The target is a pentapeptide repeat-containing protein from Alphaproteobacteria.

Target sequence: MIVVHEEITQSELLLRYVSGQRRFHNLDVCDDGSDALVGAHLDNIEIIDCFVVASFRNASLKNAVVHANVKTCDFSGADLSGSDFRGAALCATVFTGANMEGADFTGAFYFSDALGTGEKPDW

Starting minibinder: SYIRGAYLYYQQITGASKEEILEIARVMKINAKMVRKYGTEEDKAKLNDLIEITVKELRSYPHADEYIDALLN

All structures and binding changes described here are computed predictions, not experimental observations.

## Variant 1: Gln12Asp, Lys46Asn, Glu57Ala

In the starting binder, our first baseline, Gln12 touches the target's Ile2, Val3 and Phe51 and hydrogen-bonds to the Val3 backbone. Binder Lys46 and Glu57 form salt bridges with target Asp31 and Lys71, respectively. Would this variant outcompete the baseline?

Prediction: No, plausibly it would lose. No reliable binding pose emerges. Removing two salt bridges may explain this, but the mutations cannot be judged separately.

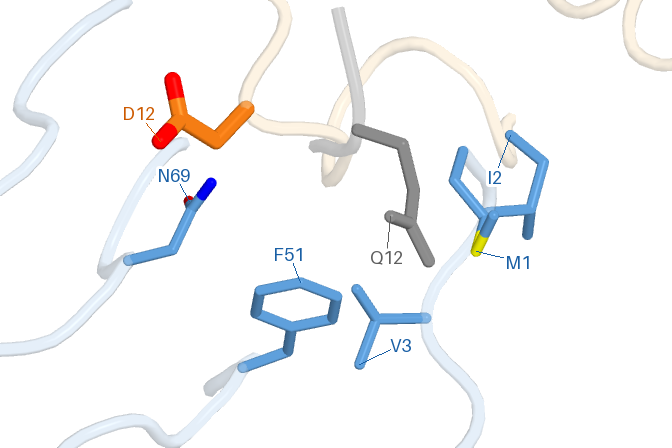
Gln12Asp overlaid on the baseline pose, with the old side chain gray, the new one orange and target residues, including Ile2, Val3 and Phe51, blue. These views use one predicted model apiece and draw its polar contacts as dashes; the discussion ignores those that don't recur across predictions.

## Variant 2: Arg4Lys, Gln11Arg, Ser60Lys

Binder Arg4 pairs with target Glu7, Gln11 hydrogen-bonds to the backbone of target Val52 and Lys71, and Ser60 bonds to target Ser112. Is binding weaker or stronger with these mutations?

Prediction: Weaker. The binder's placement becomes uncertain. Arginine may fit poorly where glutamine meets the target backbone, though any of the three could contribute.

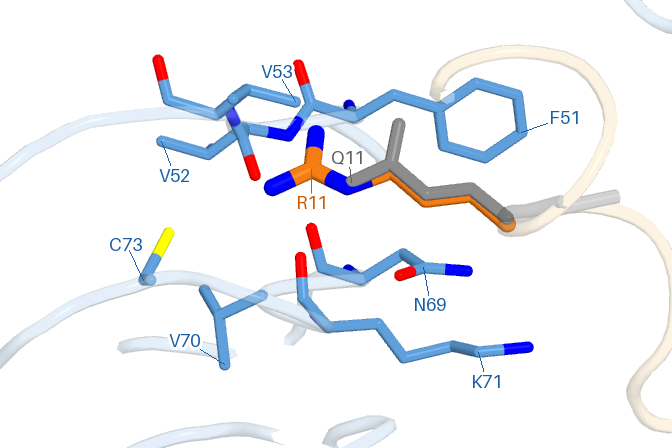
Gln11Arg overlaid on the baseline pose near target Val52, Asn69 and Lys71.

## Variant 3: Arg4Lys, Thr14Val, Lys46Leu

Binder Arg4 and Lys46 pair with target Glu7 and Asp31, while Thr14, in a binder loop, hydrogen-bonds to target Lys71. Do these mutations strengthen or weaken the complex?

Prediction: They weaken it, leaving no clear pose. Valine and leucine cannot make the polar contacts of the side chains they replace, which is a possible cause.

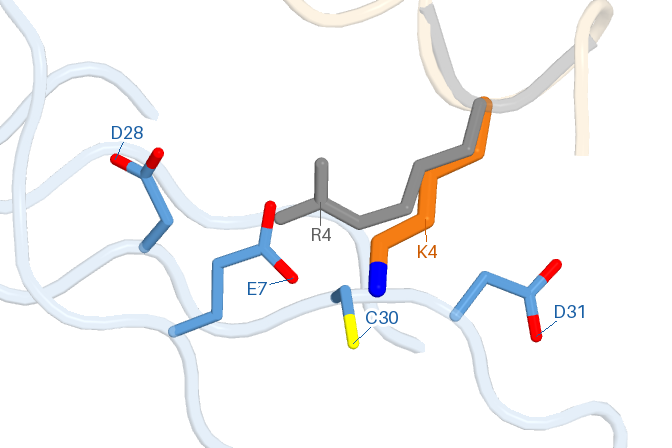
Arg4Lys overlaid on the baseline pose near target Glu7, Cys30 and Asp31.

## Variant 4: Gln12Arg

Gln12, on the binder's first helix, lies against target Ile2, Val3 and Phe51. Would the Gln12Arg variant outcompete the baseline?

Prediction: Yes, plausibly it would. Arginine keeps the hydrogen bond to the target's Val3 backbone and adds a salt bridge with Asp28, so its reach and positive charge probably help. Binder Gln11 also gains contact with target Phe51, while Ser60 loses a bond to target Ser112. This becomes the baseline.

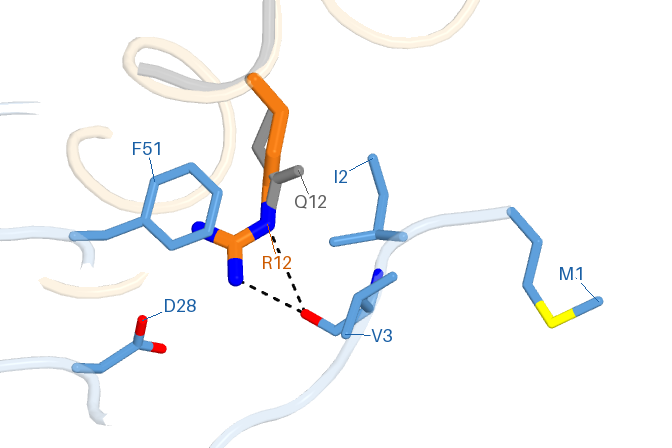
Gln12Arg beside target Val3, Asp28 and Phe51.

## Variant 5: Tyr10Trp

Binder Tyr10, on the same helix, rests against target Lys71 and Thr72, and its backbone bonds to that lysine. Weaker or stronger: the binder with Tyr10Trp?

Prediction: Much weaker, with no dependable pose. Tryptophan is also aromatic, but its larger ring system may not fit here.

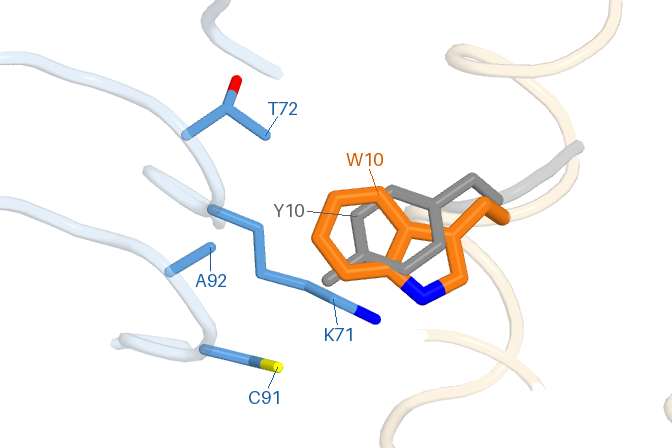
Tyr10Trp beside target Lys71 and Thr72.

## Variant 6: Tyr10Asn, Glu57Leu, Tyr61Phe

Binder Tyr10 and Glu57 both contact target Lys71, and Tyr61 touches target Ser112. Does replacing all three strengthen or weaken the complex?

Prediction: It weakens it greatly, and the pose is unresolved. Losing both a ring and a negative charge around target Lys71 is a plausible cause.

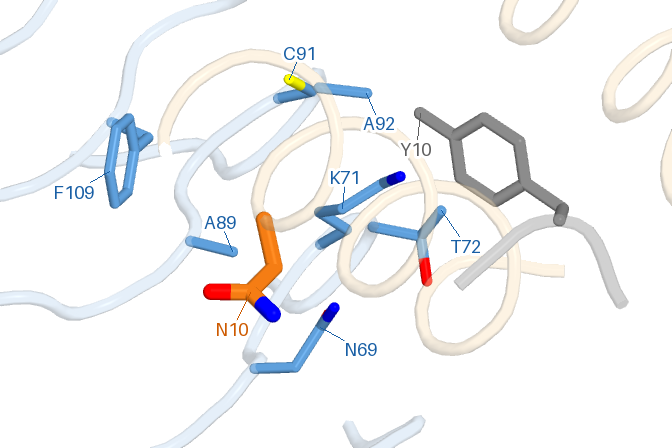
Tyr10Asn overlaid on the baseline pose near target Lys71 and Thr72.

## Variant 7: Ser60Thr

Ser60, on the binder's third helix, hydrogen-bonds through its backbone to target Ser112. Would Ser60Thr outcompete the baseline?

Prediction: Plausibly not; they look evenly matched. Threonine keeps the bond and adds contact with target Phe111, apparently to little benefit. The baseline keeps serine.

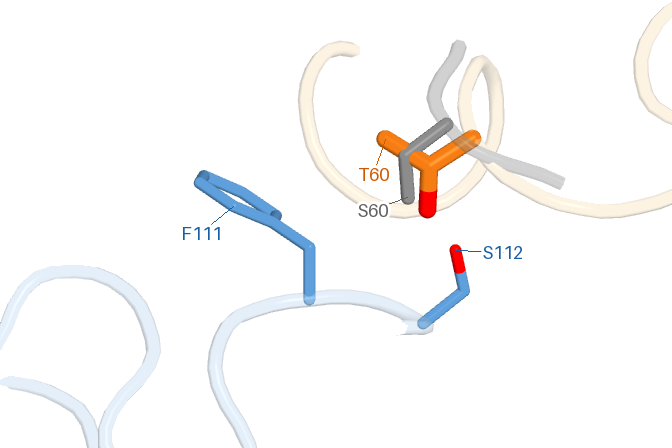
Ser60Thr beside target Phe111 and Ser112.

## Variant 8: Glu57Gln

Binder Glu57, also on the third helix, pairs with target Lys71 and touches target Cys91 and Phe111. Is binding weaker or stronger with Glu57Gln?

Prediction: Far weaker, without a trustworthy pose. Glutamine is nearly the same size but neutral, which suggests that the charge matters.

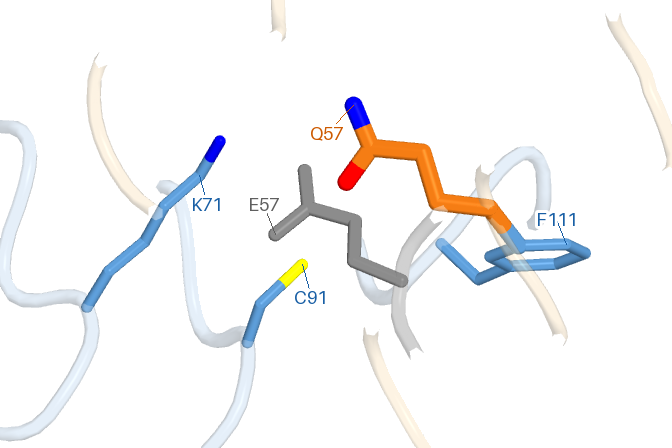
Glu57Gln beside target Lys71, Cys91 and Phe111.

## Variant 9: Tyr7Thr

Tyr7, on the binder's first helix, leans on target Val53 and Thr72. Does Tyr7Thr strengthen or weaken the complex?

Prediction: It does neither. Threonine only grazes those residues, while binder Ser60 regains its bond to the backbone of target Ser112. The ring's packing may be dispensable, or its loss offset. The baseline keeps tyrosine.

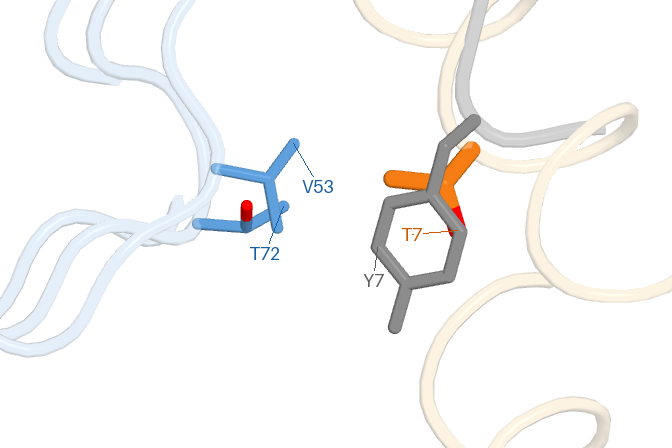
Tyr7Thr beside target Val53 and Thr72.

## Variant 10: Arg12Leu, Glu20Lys, Ile53Ser

Binder Arg12 pairs with target Asp28, Glu20 brushes target Met1, and Ile53 sits against target Ala92. Would this variant outcompete the baseline?

Prediction: No, it would probably lose. No convincing pose appears, perhaps because a salt bridge and a nonpolar contact are given up together.

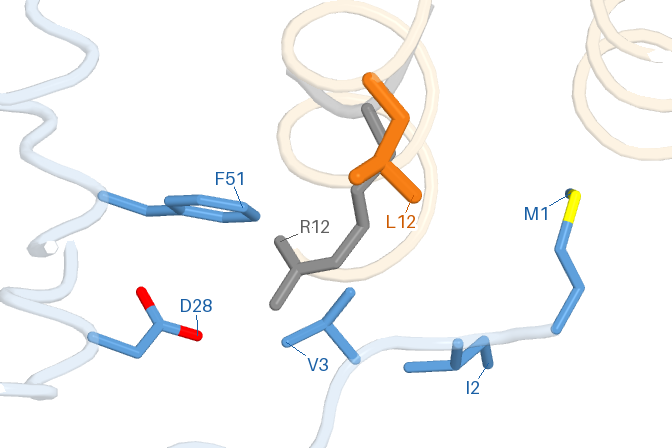
Arg12Leu beside target Val3, Asp28 and Phe51.

## Variant 11: Leu8Lys, Glu23Asp, Ile53Val

Binder Leu8, on the first helix, skims target Ile2, Glu7 and Asp28. Glu23, on the second, has no lasting target contact, and Ile53, on the third, touches target Ala92. Weaker or stronger: the binder with these mutations?

Prediction: Much stronger. Lys8 forms a salt bridge with target Glu7, Asp23 makes no stable contact, and binder Val53 still meets target Ala92. Binder Gln11 also recovers a bond to the backbone of target Lys71. Placing a positive charge beside acidic residues is the likeliest explanation, although no variant isolates it. All three mutations enter the baseline.

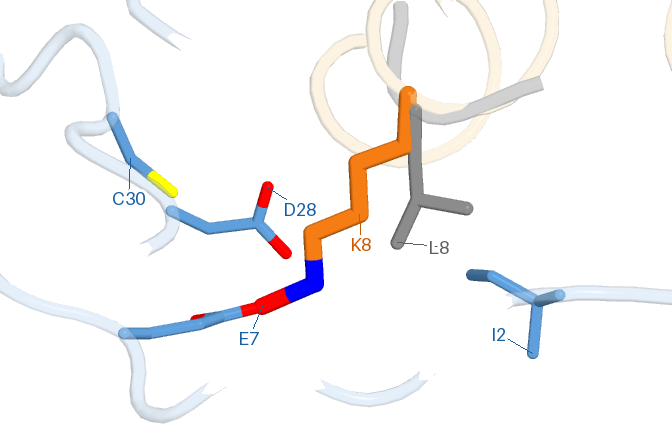
Leu8Lys beside target Ile2, Glu7 and Asp28.

## Variant 12: His63Tyr

His63 lies in a binder loop with no persistent target contact. Does His63Tyr strengthen or weaken the complex?

Prediction: It weakens it. Tyrosine makes no lasting contact either. Binder Glu20 and Ile24 gain contacts with target Met1 and Ile2, while Gln11 loses its bond to the backbone of target Lys71. These indirect shifts do not clearly explain the result.

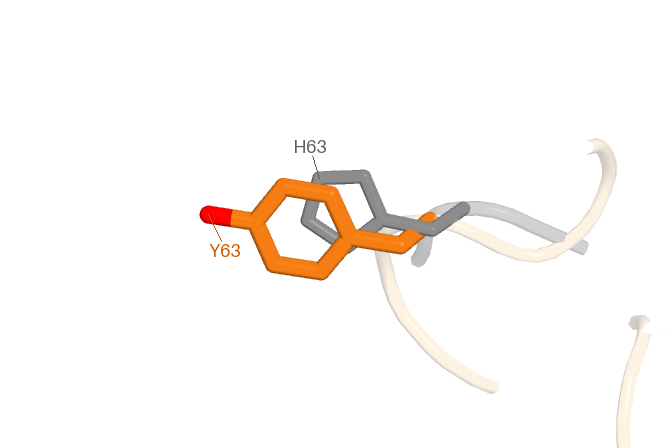
His63Tyr, with no target residue near enough to draw.

## Variant 13: Gln11Asn

Binder Gln11 touches target Phe51 and Asn69 and bonds to the backbone of target Val52 and Lys71. Would Gln11Asn outcompete the baseline?

Prediction: No, plausibly it would lose by a wide margin. Asparagine retains only the contacts with target Asn69. It carries the same amide on a chain one carbon shorter, probably too short to reach the target backbone.

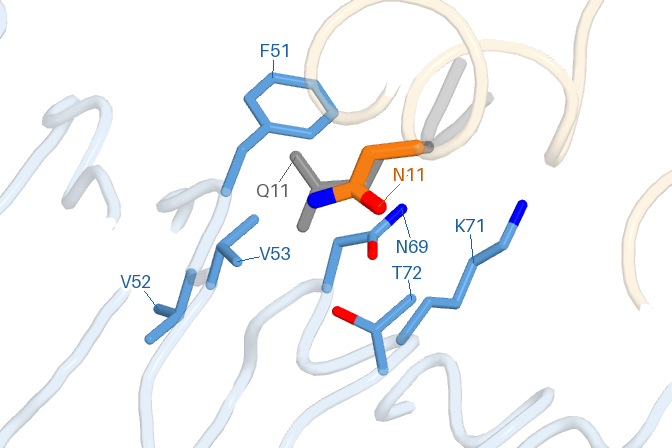
Gln11Asn beside target Phe51, Val52, Asn69 and Lys71.

## Variant 14: Thr14Asp, Val53Ile, Ile68Leu

Binder Thr14 bonds to target Lys71, binder Val53 touches target Ala92, and Ile68, on the fourth helix, has no regular target contact. Is this variant weaker or stronger?

Prediction: Weaker. Yet Asp14 pairs with target Lys71, bonds to target Asn69 and touches target Phe109, while contacts at the other two positions are unchanged. The contacts do not explain the loss, though stripping water from aspartate might cost more than its new bonds return.

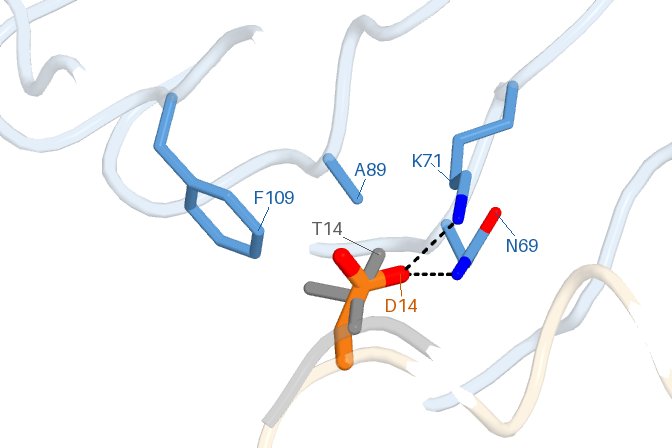
Thr14Asp beside target Asn69, Lys71 and Phe109.

## Variant 15: Arg4Met, Tyr10Arg, Gln11Ile

Binder Arg4 now contacts target Cys30 and the Asp31 backbone, Tyr10 lies against target Lys71, and Gln11 bonds to the target backbone. Do these mutations strengthen or weaken the complex?

Prediction: They weaken it severely, and the binder has no settled placement. Isoleucine's side chain cannot hydrogen-bond, and Arg10 may repel target Lys71, but their shares are unknown.

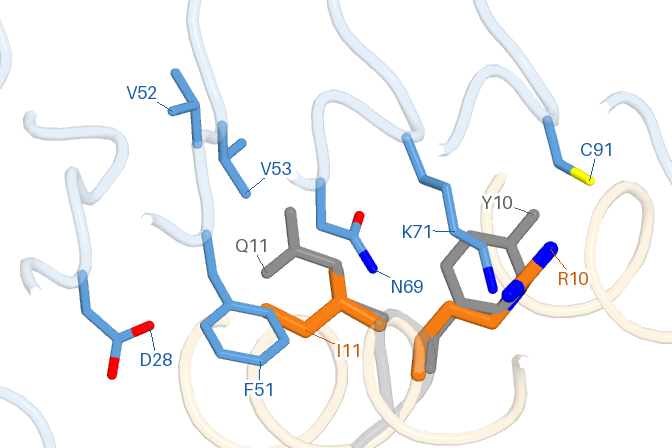
Gln11Ile and Tyr10Arg overlaid on the baseline pose near target Val52, Asn69 and Lys71.

## Variant 16: Gln11Asn, Thr14Asp, Ser60Thr

Binder Gln11 and Thr14 both bond to target Lys71, while Ser60 meets target Phe111 and Ser112. Would this combination outcompete the baseline?

Prediction: No, it would likely lose. Asp14 pairs with target Lys71 and Thr60 bonds to target Ser112, but Asn11 again misses the target backbone. The loss is milder than with Gln11Asn alone, so the other mutations may partly compensate.

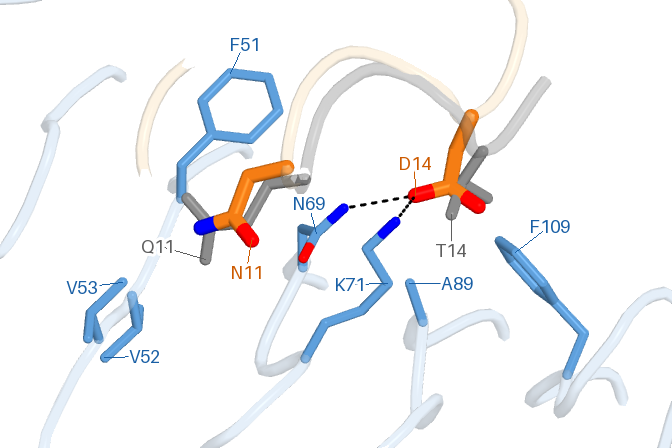
Gln11Asn and Thr14Asp beside target Val52, Asn69 and Lys71.

## Variant 17: Gln11Asn, Arg12Phe, Val53Ile

Binder Gln11 and Arg12 bond to the target backbone, Arg12 also pairs with target Asp28, and binder Val53 touches target Ala92. Weaker or stronger: the binder with all three replaced?

Prediction: Far weaker, with no well-defined pose. Shortening residue 11 while removing its neighbor's charge probably disrupts adjacent anchors.

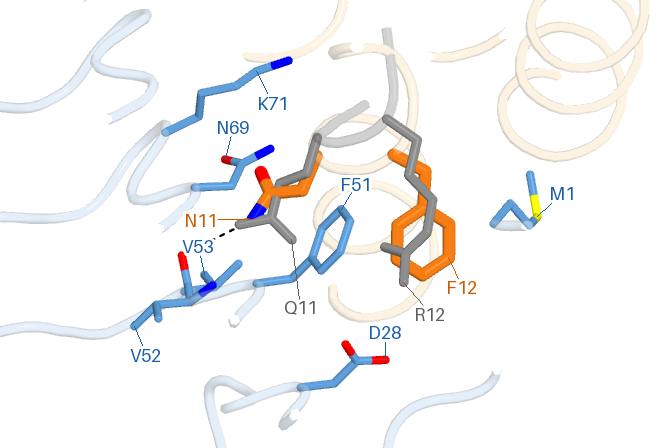
Gln11Asn and Arg12Phe beside target Asp28, Phe51 and Val52.

## Variant 18: Tyr7Phe

Binder Tyr7 rests on target Val53 and Thr72, and phenylalanine lacks only its hydroxyl. Does Tyr7Phe strengthen or weaken the complex?

Prediction: It weakens it sharply, leaving the pose uncertain. Threonine, tolerated on an earlier baseline, also has a hydroxyl, so that group may matter, but no modelled hydrogen bond to the target supports this.

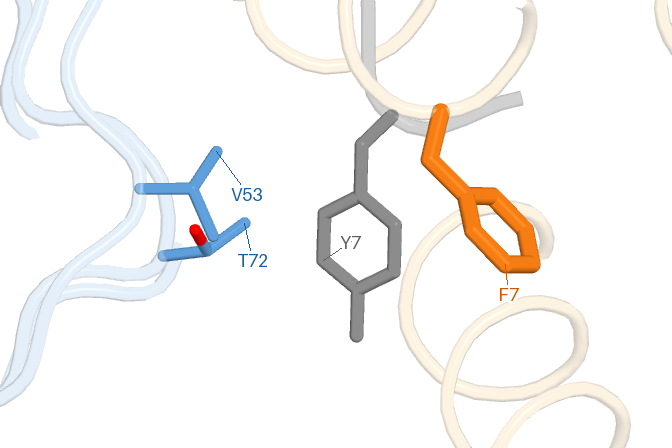
Tyr7Phe overlaid on the baseline pose near target Val53 and Thr72.

## What the target wants from a binder

The best design is variant 11, which carries Leu8Lys, Gln12Arg, Glu23Asp and Ile53Val and is predicted to bind far better than the start.

Final sequence: SYIRGAYKYYQRITGASKEEILDIARVMKINAKMVRKYGTEEDKAKLNDLIEVTVKELRSYPHADEYIDALLN

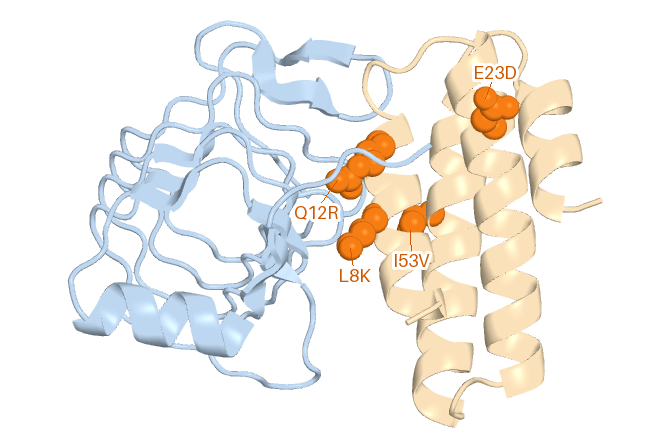
The final complex, with the target pale blue, the binder pale orange and the side chains that differ from the start as orange spheres.

The predictions favor an interface carried by the binder's first and third helices. On the first, they favor long, positive side chains facing the target's acidic strand residues: Arg12 for target Asp28 and, less certainly, Lys8 for target Glu7. Binder position 11 suits glutamine, whose amide reaches the target backbone, and position 10 suits tyrosine, lying against target Lys71 and Thr72. On the third helix, they favor negative Glu57 opposite target Lys71, with a modest nonpolar residue at 53 beside target Ala92. Position 60 accepts serine or threonine.

In the binder, the predictions argue against enlarging Tyr10, shortening Gln11, neutralizing Glu57, or introducing Phe7 or Tyr63. Arg4, Thr14 and Lys46 change only in losing combinations, so keeping them is prudent, though their individual worth is unknown. Matching charge and reach appears to count for more here than simply adding contacts.